Student: Which surface of the target does this nanobody cover? The target is a transcriptional regulator from Mycobacteriales, possibly just one domain of it.

Target sequence: MPGAKESTTLPPPLLVAATETLRHLGPRRFSLTAVAEAAGVSRGTVHNVFGTRDDAIAAALDHLSAAFIETMAVEVNQLDTLAEQVAAAAVLISAHRRRSAAEPRAINQSVLVLLLEHGGDELMRRSVELWTPLVRAAQRRGEVGNTLDAGRAGEWIVRMLFSFELLPPMRVNLDSPRAVRRFVCDHIIAGLTGGHRDQSA

Starting nanobody: QVQLQESGGGLVQPGGSLRLSCAASGFIFEYSALYWVRQAPEKGLEWVSTISGFSDTTYYKDSVKGRFTVSRDNAKNTLYLQMNSLKPEDAAQYYCARLSGFNSPEHYRGQGTQVTVSS

Co-folded model of the target and the binder:
Amino acid sequence: MPGAKESTTLPPPLLVAATETLRHLGPRRFSLTAVAEAAGVSRGTVHNVFGTRDDAIAAALDHLSAAFIETMAVEVNQLDTLAEQVAAAAVLISAHRRRSAAEPRAINQSVLVLLLEHGGDELMRRSVELWTPLVRAAQRRGEVGNTLDAGRAGEWIVRMLFSFELLPPMRVNLDSPRAVRRFVCDHIIAGLTGGHRDQSA
Amino acid sequence: QVQLQESGGGLVQPGGSLRLSCAASGFIFEYSALYWVRQAPEKGLEWVSTISGFSDTTYYKDSVKGRFTVSRDNAKNTLYLQMNSLKPEDAAQYYCARLSGFNSPEHYRGQGTQVTVSS
Repeated sequence: MPGAKESTTLPPPLLVAATETLRHLGPRRFSLTAVAEAAGVSRGTVHNVFGTRDDAIAAALDHLSAAFIETMAVEVNQLDTLAEQVAAAAVLISAHRRRSAAEPRAINQSVLVLLLEHGGDELMRRSVELWTPLVRAAQRRGEVGNTLDAGRAGEWIVRMLFSFELLPPMRVNLDSPRAVRRFVCDHIIAGLTGGHRDQSA
Repeated sequence: QVQLQESGGGLVQPGGSLRLSCAASGFIFEYSALYWVRQAPEKGLEWVSTISGFSDTTYYKDSVKGRFTVSRDNAKNTLYLQMNSLKPEDAAQYYCARLSGFNSPEHYRGQGTQVTVSS
């Protein structure tokens, strides 16, 4: 009972209304009036909470970015190997892309596309911060080389994961979790070692 | 599993203060936006305050601004609501809640803690 999921029984906070408004209208058409209408409150109430239109947009982007990172972290932290973690993330992003493409365009924009267009620097920073410790843990487990720069490897992973959202499929069937996992293992994980260099030490 | 447990409610006179706590587990606390809602008898749930994930930006309902302060301690996985200058209209069952969900918001709440304000 305590902590049980309460899907839509709670009143949405103004932050929820701002994120949904941003998703539906995009930044150009976003307005405090639209947020107020979505939330069932006055425009003055929205202004008193967020400040300007740009402040409300920034709040919405920050929340969506944090929610994305949390969703990813929950999914991957329960898995034992880096390969499994990256594969699960890729499958999650590919499923998200598929669902976004199926929805009526006039209603929603893809949250990942929105974040990359309007908050990409922060999303990249938070994503690399999530993956870098996972690479270090994989190094300690012997799954990847211990001379690998974990931060650079984290960035490699993040760049490859976002490609599943941004780039159309060509040879890889993004609708098949098995195909996505195979591609991750055969190419993305293998790519962490890149070209080989002799260690000078 | 997500667990939220409120505490710190009680009986207070008008003008008094209380500090509510919300102990949380089962999710990555510092990434989550957390909020307080309240419900007076025979009324619907009313949003009170929010604190964002990561940035810890705070937001308040107009009627509580300057009197209430939301905060959190990520090391203790605990959300707080400091309530000063309490008024009879603040009397309610107070719930902490978690806002999550990348594609659609998901809300979780605890059992609540009762705040009673009486002269």

Tutor: It covers a mostly helical surface, including the target's Asp62 to Ala73 stretch, along with the N-terminal loop. Numbering runs sequentially along each chain, without an antibody scheme. All the structures and binding effects here are computed, so experiments might show something different.

Student: Suppose the binder carries Ile28→Phe in CDR1. Does it become a poorer binder?

Tutor: Yes, a much poorer one is predicted. Ile28 rests against the target's Ala73. The variant cannot be placed reliably, so its contacts offer no explanation. The starting design remains the running best.

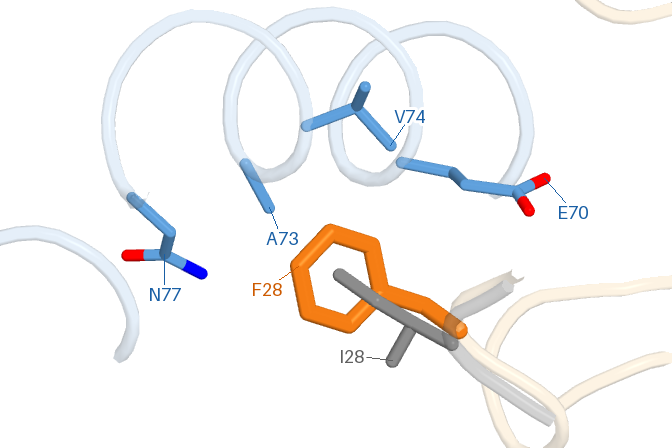
Ile28→Phe, overlaid on the earlier design's pose, with the old side chain gray, the new one orange, and target Glu70, Ala73, Val74 and Asn77 blue. Throughout, dashed lines are the polar contacts of just the one model drawn; a bond that most other predictions lack is treated as absent in the text.

Student: Tell me what Gly101→Met in CDR3 does to affinity.

Tutor: It lowers predicted affinity. Gly101 only grazes the target's Ala67, and the methionine variant has no dependable pose. The loop may need glycine's small size or flexibility, so glycine's lack of contacts need not mean there is room to fill.

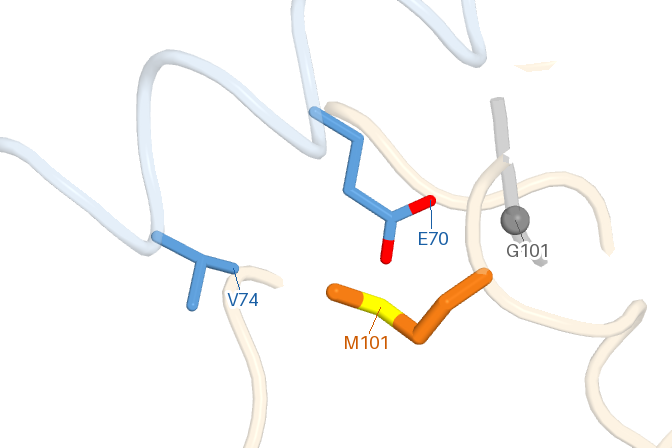
Gly101→Met, with target Glu70 and Val74.

Student: What's Tyr35→Phe in CDR1 likely to do to binding?

Tutor: Likely diminish it. Tyr35 lies against the target's Pro13. Phenylalanine keeps the ring and removes only the hydroxyl, which suggests that group matters, though the variant's placement is too uncertain to show how.

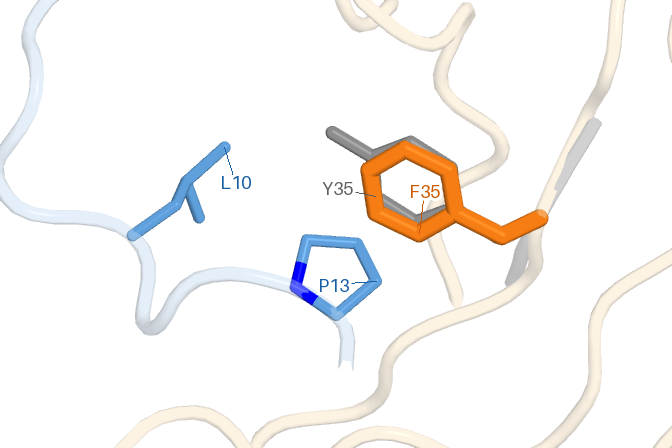
Tyr35→Phe, with target Leu10 and Pro13.

Student: Suppose CDR3 has Glu106→Gly. Is binding poorer?

Tutor: Yes, it is predicted to be. Glu106 packs against the target's Lys5 and forms a salt bridge with it. No trustworthy pose emerges for the variant, but glycine cannot supply that charge and may also loosen the loop.

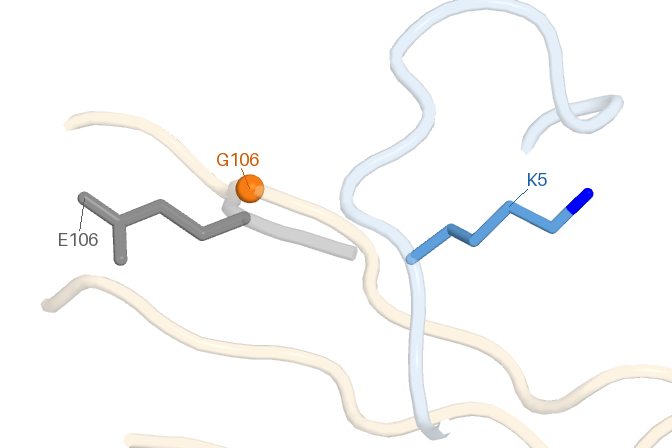
Glu106→Gly, with target Lys5.

Student: Tell me how Asp56→Gly in CDR2 affects affinity.

Tutor: It raises predicted affinity greatly. Neither residue holds a steady contact with the target, but the neighbors gain: binder Phe54 now meets target Ser65, and binder Ser55 adds a backbone hydrogen bond to target Asp62. Perhaps glycine lets the loop settle closer, or removing a negative charge eases repulsion from that aspartate. This becomes the running best.

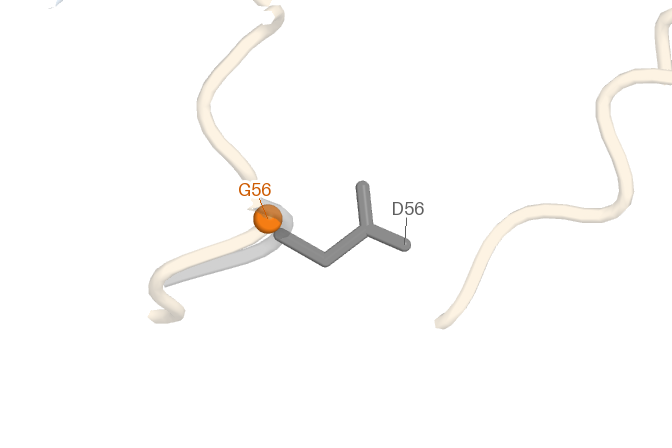
Asp56→Gly, with no target residue near enough to draw.

Student: What's Gly53→Ala, in the same loop, likely to do?

Tutor: Likely enhance binding. Gly53 has no lasting contact, whereas Ala53 makes a backbone hydrogen bond to target Asp62, as binder Phe54 now does too. Binder Leu99 also reaches target Leu15. In exchange, binder Ile28 loses its packing on target Ala73, and hydrogen bonds from binder Ser32 to target Glu70 and from the Ser55 side chain to target Asp62 disappear. The methyl group may steady a useful backbone shape. Ala53 joins Gly56 in the running best.

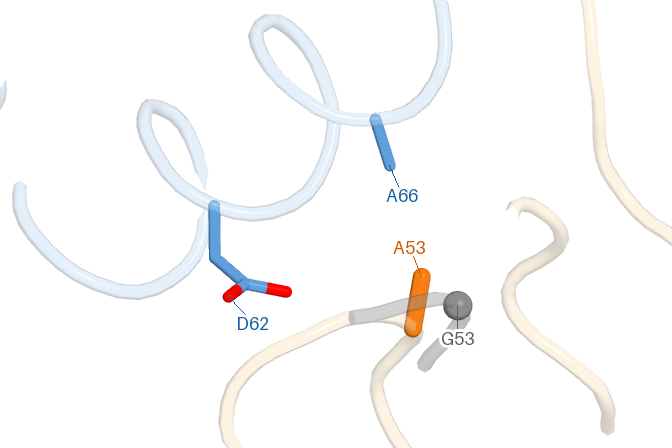
Gly53→Ala, with target Asp62 and Ala66.

Student: Suppose Asn103→Tyr is added in CDR3. Does that make a poorer binder?

Tutor: Yes, a poorer one in the prediction. Asn103 touches target Arg99, while tyrosine sits against target Leu92 and His96 instead. Some contacts appear elsewhere, but binder Ala53 and Phe54 lose their backbone bonds to target Asp62. Accommodating the ring may shift the binder at CDR2's expense.

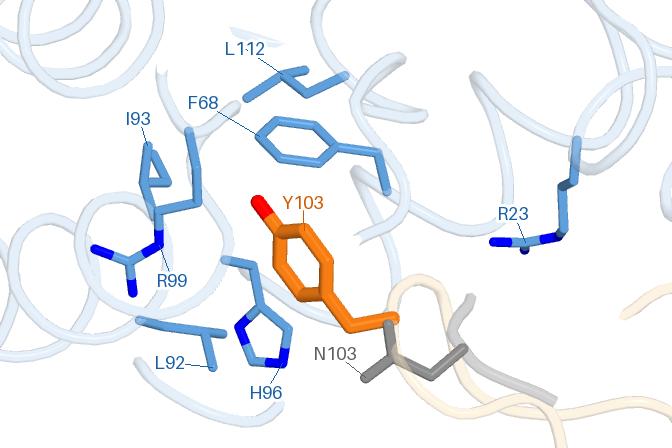
Asn103→Tyr, with target residues including Leu92, His96 and Arg99.

Student: Tell me what Phe102→Trp, next door, does to affinity.

Tutor: It lowers the computed affinity. Phe102 occupies a largely hydrophobic pocket formed by target Leu64, Ala67, Phe68, His96, Val111 and Leu115. Tryptophan keeps most of that, and the backbone bond to target Arg23, but trades Leu64 for Thr71. Although binder Ser100 gains a hydrogen bond to target Glu70, the smaller ring seems to fit better.

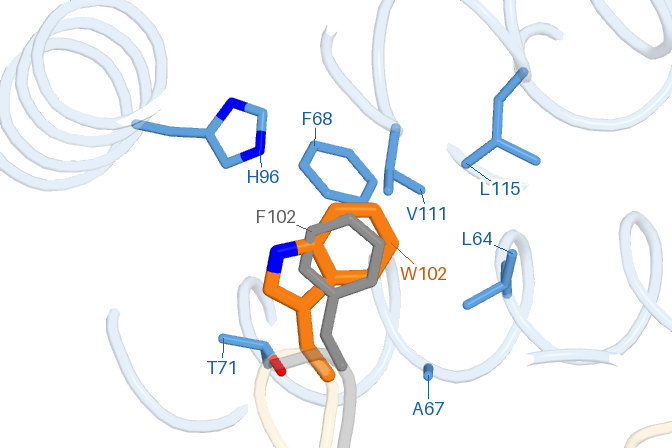
Phe102→Trp, with target residues including Leu64, Phe68, Thr71 and His96.

Student: What's Phe54→Gly in CDR2 likely to do to binding?

Tutor: Likely diminish it. Phe54 lies across target Ser65, Ala66, Ile69 and Arg126, with its backbone bonded to target Asp62. Glycine retains none of this, and binder Ala53 loses its bond too. CDR1 regains some contacts, but apparently not enough to replace the ring.

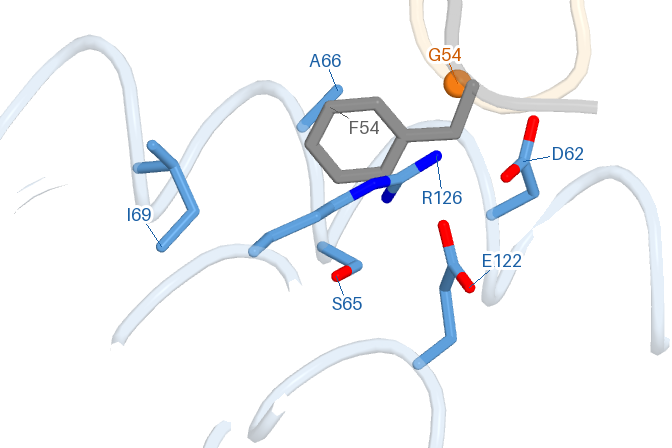
Phe54→Gly, with target residues including Asp62, Ser65, Ile69 and Arg126.

Student: Suppose Ala97→Leu is present at the base of CDR3. Is the binder poorer?

Tutor: Yes, much poorer, as modelled. Ala97 only brushes target Leu10, and leucine packs against it properly. However, binder Ala53 and Phe54 lose their backbone bonds to target Asp62, and Phe54 leaves target Ser65. Extra bulk here may tilt the binder away from those contacts.

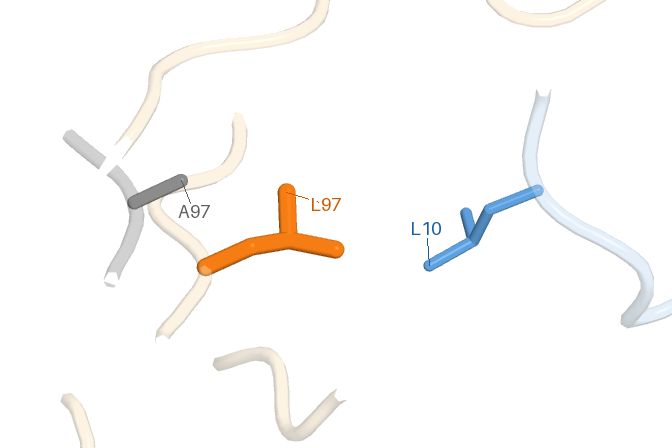
Ala97→Leu, with target Leu10.

Student: Tell me what Tyr35→Lys does to affinity.

Tutor: It lowers predicted affinity sharply. The ring that lies on target Pro13 is gone, and the variant finds no convincing pose. A charged, flexible chain probably suits this proline-rich stretch poorly. Together with the phenylalanine round, this suggests that the whole tyrosine is useful.

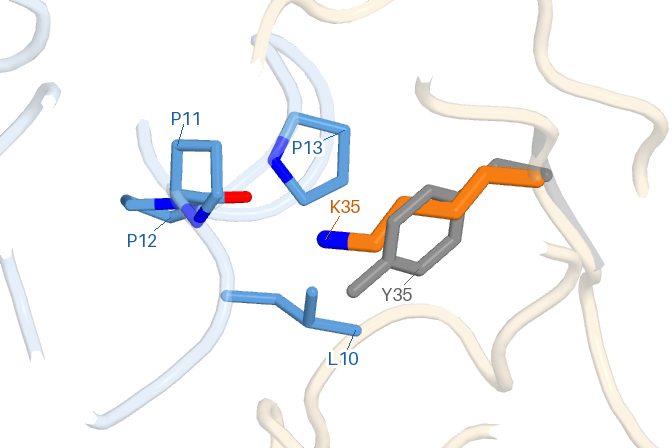
Tyr35→Lys, overlaid on the earlier design's pose, with target Leu10, Pro11, Pro12 and Pro13.

Student: What's Ser52→Lys in CDR2 likely to do?

Tutor: Likely diminish binding greatly. Ser52 makes only glancing contact with target Asp62. You might expect lysine to form a salt bridge there, but no reliable arrangement is predicted. One possibility is that the long side chain crowds the loop's approach.

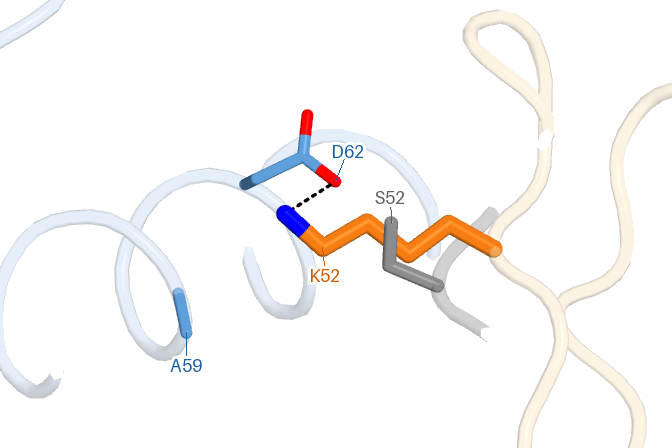
Ser52→Lys, with target Ala59 and Asp62.

Student: Suppose CDR3 carries Ser104→Val/His107→Tyr. Does binding become poorer?

Tutor: Yes, it is predicted to be far poorer. Position 104 has no steady contact either way, while position 107 moves from target Pro12 to Leu10. CDR1 gains contacts, but binder Ala53 and Phe54 again lose their bonds to target Asp62. Since the substitutions come together, neither can be blamed alone.

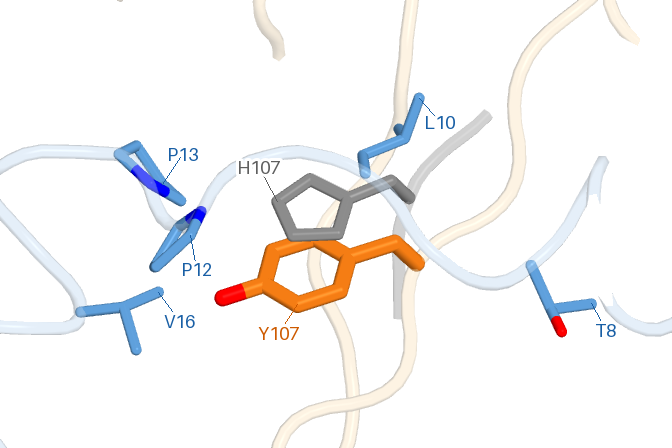
His107→Tyr, with target residues including Leu10, Pro12 and Pro13.

Student: Tell me how Tyr31→Lys in CDR1 changes affinity.

Tutor: It lowers the expected affinity a great deal. Tyr31 covers target Ile69 and Glu70. Lysine could in principle pair with the glutamate, but the variant's position is unresolved. Broad aromatic packing probably matters more here than an opposite charge.

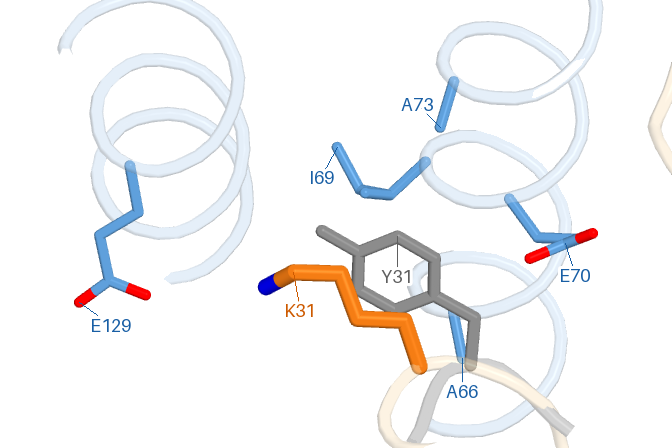
Tyr31→Lys, with target residues including Ile69, Glu70 and Ala73.

Student: What's Ile28→Phe/Asn103→Glu likely to do to binding?

Tutor: Likely enhance it. In the running best, Ile28 only skims target Glu70 and Ala73, whereas Phe28 lies along Ala73, Val74 and Asn77. Glu103 turns simple contact with target Arg99 into a salt bridge. Binder Tyr31 also regains target Ala73, and binder Ser55 recovers its side-chain bond to target Asp62. Both substitutions are carried forward.

Neither gets sole credit. Phe28 alone fares badly in the starting design, so its effect may depend on Glu103, on the intervening CDR2 changes, or on both.

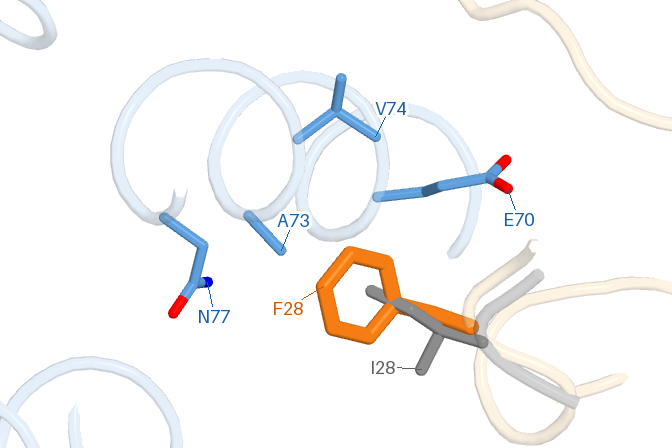
Ile28→Phe, with target Glu70, Ala73, Val74 and Asn77.

Student: Suppose Phe54→Arg is present. Is this a poorer binder?

Tutor: Yes, a far poorer one by prediction. Arginine forms a salt bridge with target Glu129, but gives up the ring's packing and the backbone bonds to target Asp62 and Arg126. Binder Ala53 and Ser55 also let go of that aspartate. As with glycine here, removing the ring seems to unseat the loop.

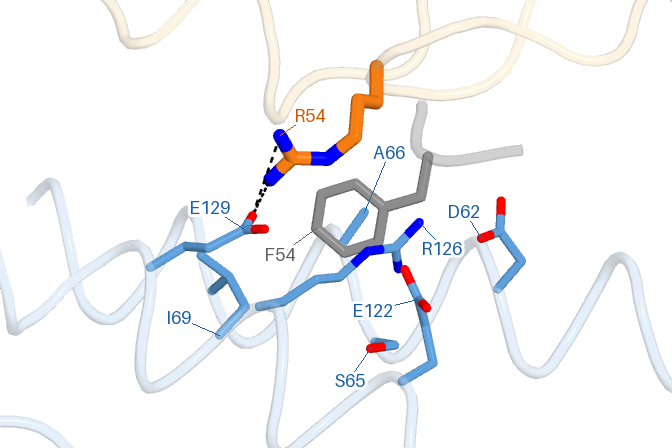
Phe54→Arg, with target residues including Asp62, Ile69, Arg126 and Glu129.

Student: Tell me what Ala53→Tyr does to affinity.

Tutor: It lowers predicted affinity steeply. Ala53 bonds to target Asp62 through its backbone, and the tyrosine variant has no credible pose. Since alanine improves on glycine, the position may welcome a methyl group yet lack room for a ring.

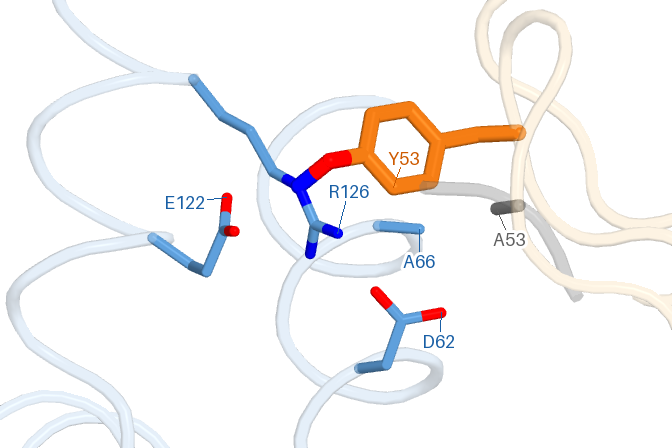
Ala53→Tyr, with target Asp62, Ala66, Glu122 and Arg126.

Student: Which design comes out best overall?

Tutor: The one carrying Ile28→Phe/Gly53→Ala/Asp56→Gly/Asn103→Glu. It is predicted to bind far better than the start, and its interface is modelled with confidence.

Final nanobody: QVQLQESGGGLVQPGGSLRLSCAASGFFFEYSALYWVRQAPEKGLEWVSTISAFSGTTYYKDSVKGRFTVSRDNAKNTLYLQMNSLKPEDAAQYYCARLSGFESPEHYRGQGTQVTVSS

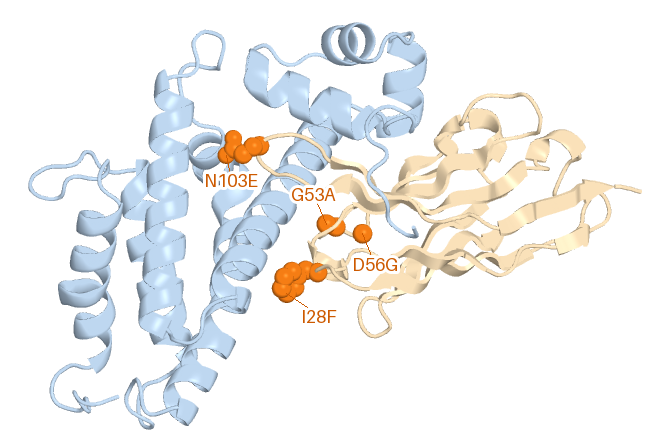
The whole final complex, with the target pale blue, the binder pale orange and side chains that differ from the start as orange spheres.

Student: So what does this target want from a binder?

Tutor: The predictions favor a CDR2 that hydrogen-bonds to target Asp62 through binder positions 53 to 55, with alanine at 53, phenylalanine at 54 and glycine at 56. They favor aromatic packing elsewhere too: binder Phe102 in the hydrophobic pocket, Tyr31 on target Ile69 and Glu70, and Tyr35 on target Pro13. Binder Phe28 is favored only as tested alongside Glu103 and the revised CDR2.

Charges sit at particular sites in the best model, with binder Arg98, Glu103 and Arg109 pairing with target Glu70, Arg99 and Glu6, respectively, and binder Glu106 lying against target Lys5.

The predictions argue against bulky side chains at binder positions 52, 53, 97 and 101, against tryptophan at 102 or tyrosine at 103, and against swapping the rings at 31, 35 and 54 for positive charges. Above all, they disfavor new contacts that come at the cost of CDR2's hold on target Asp62.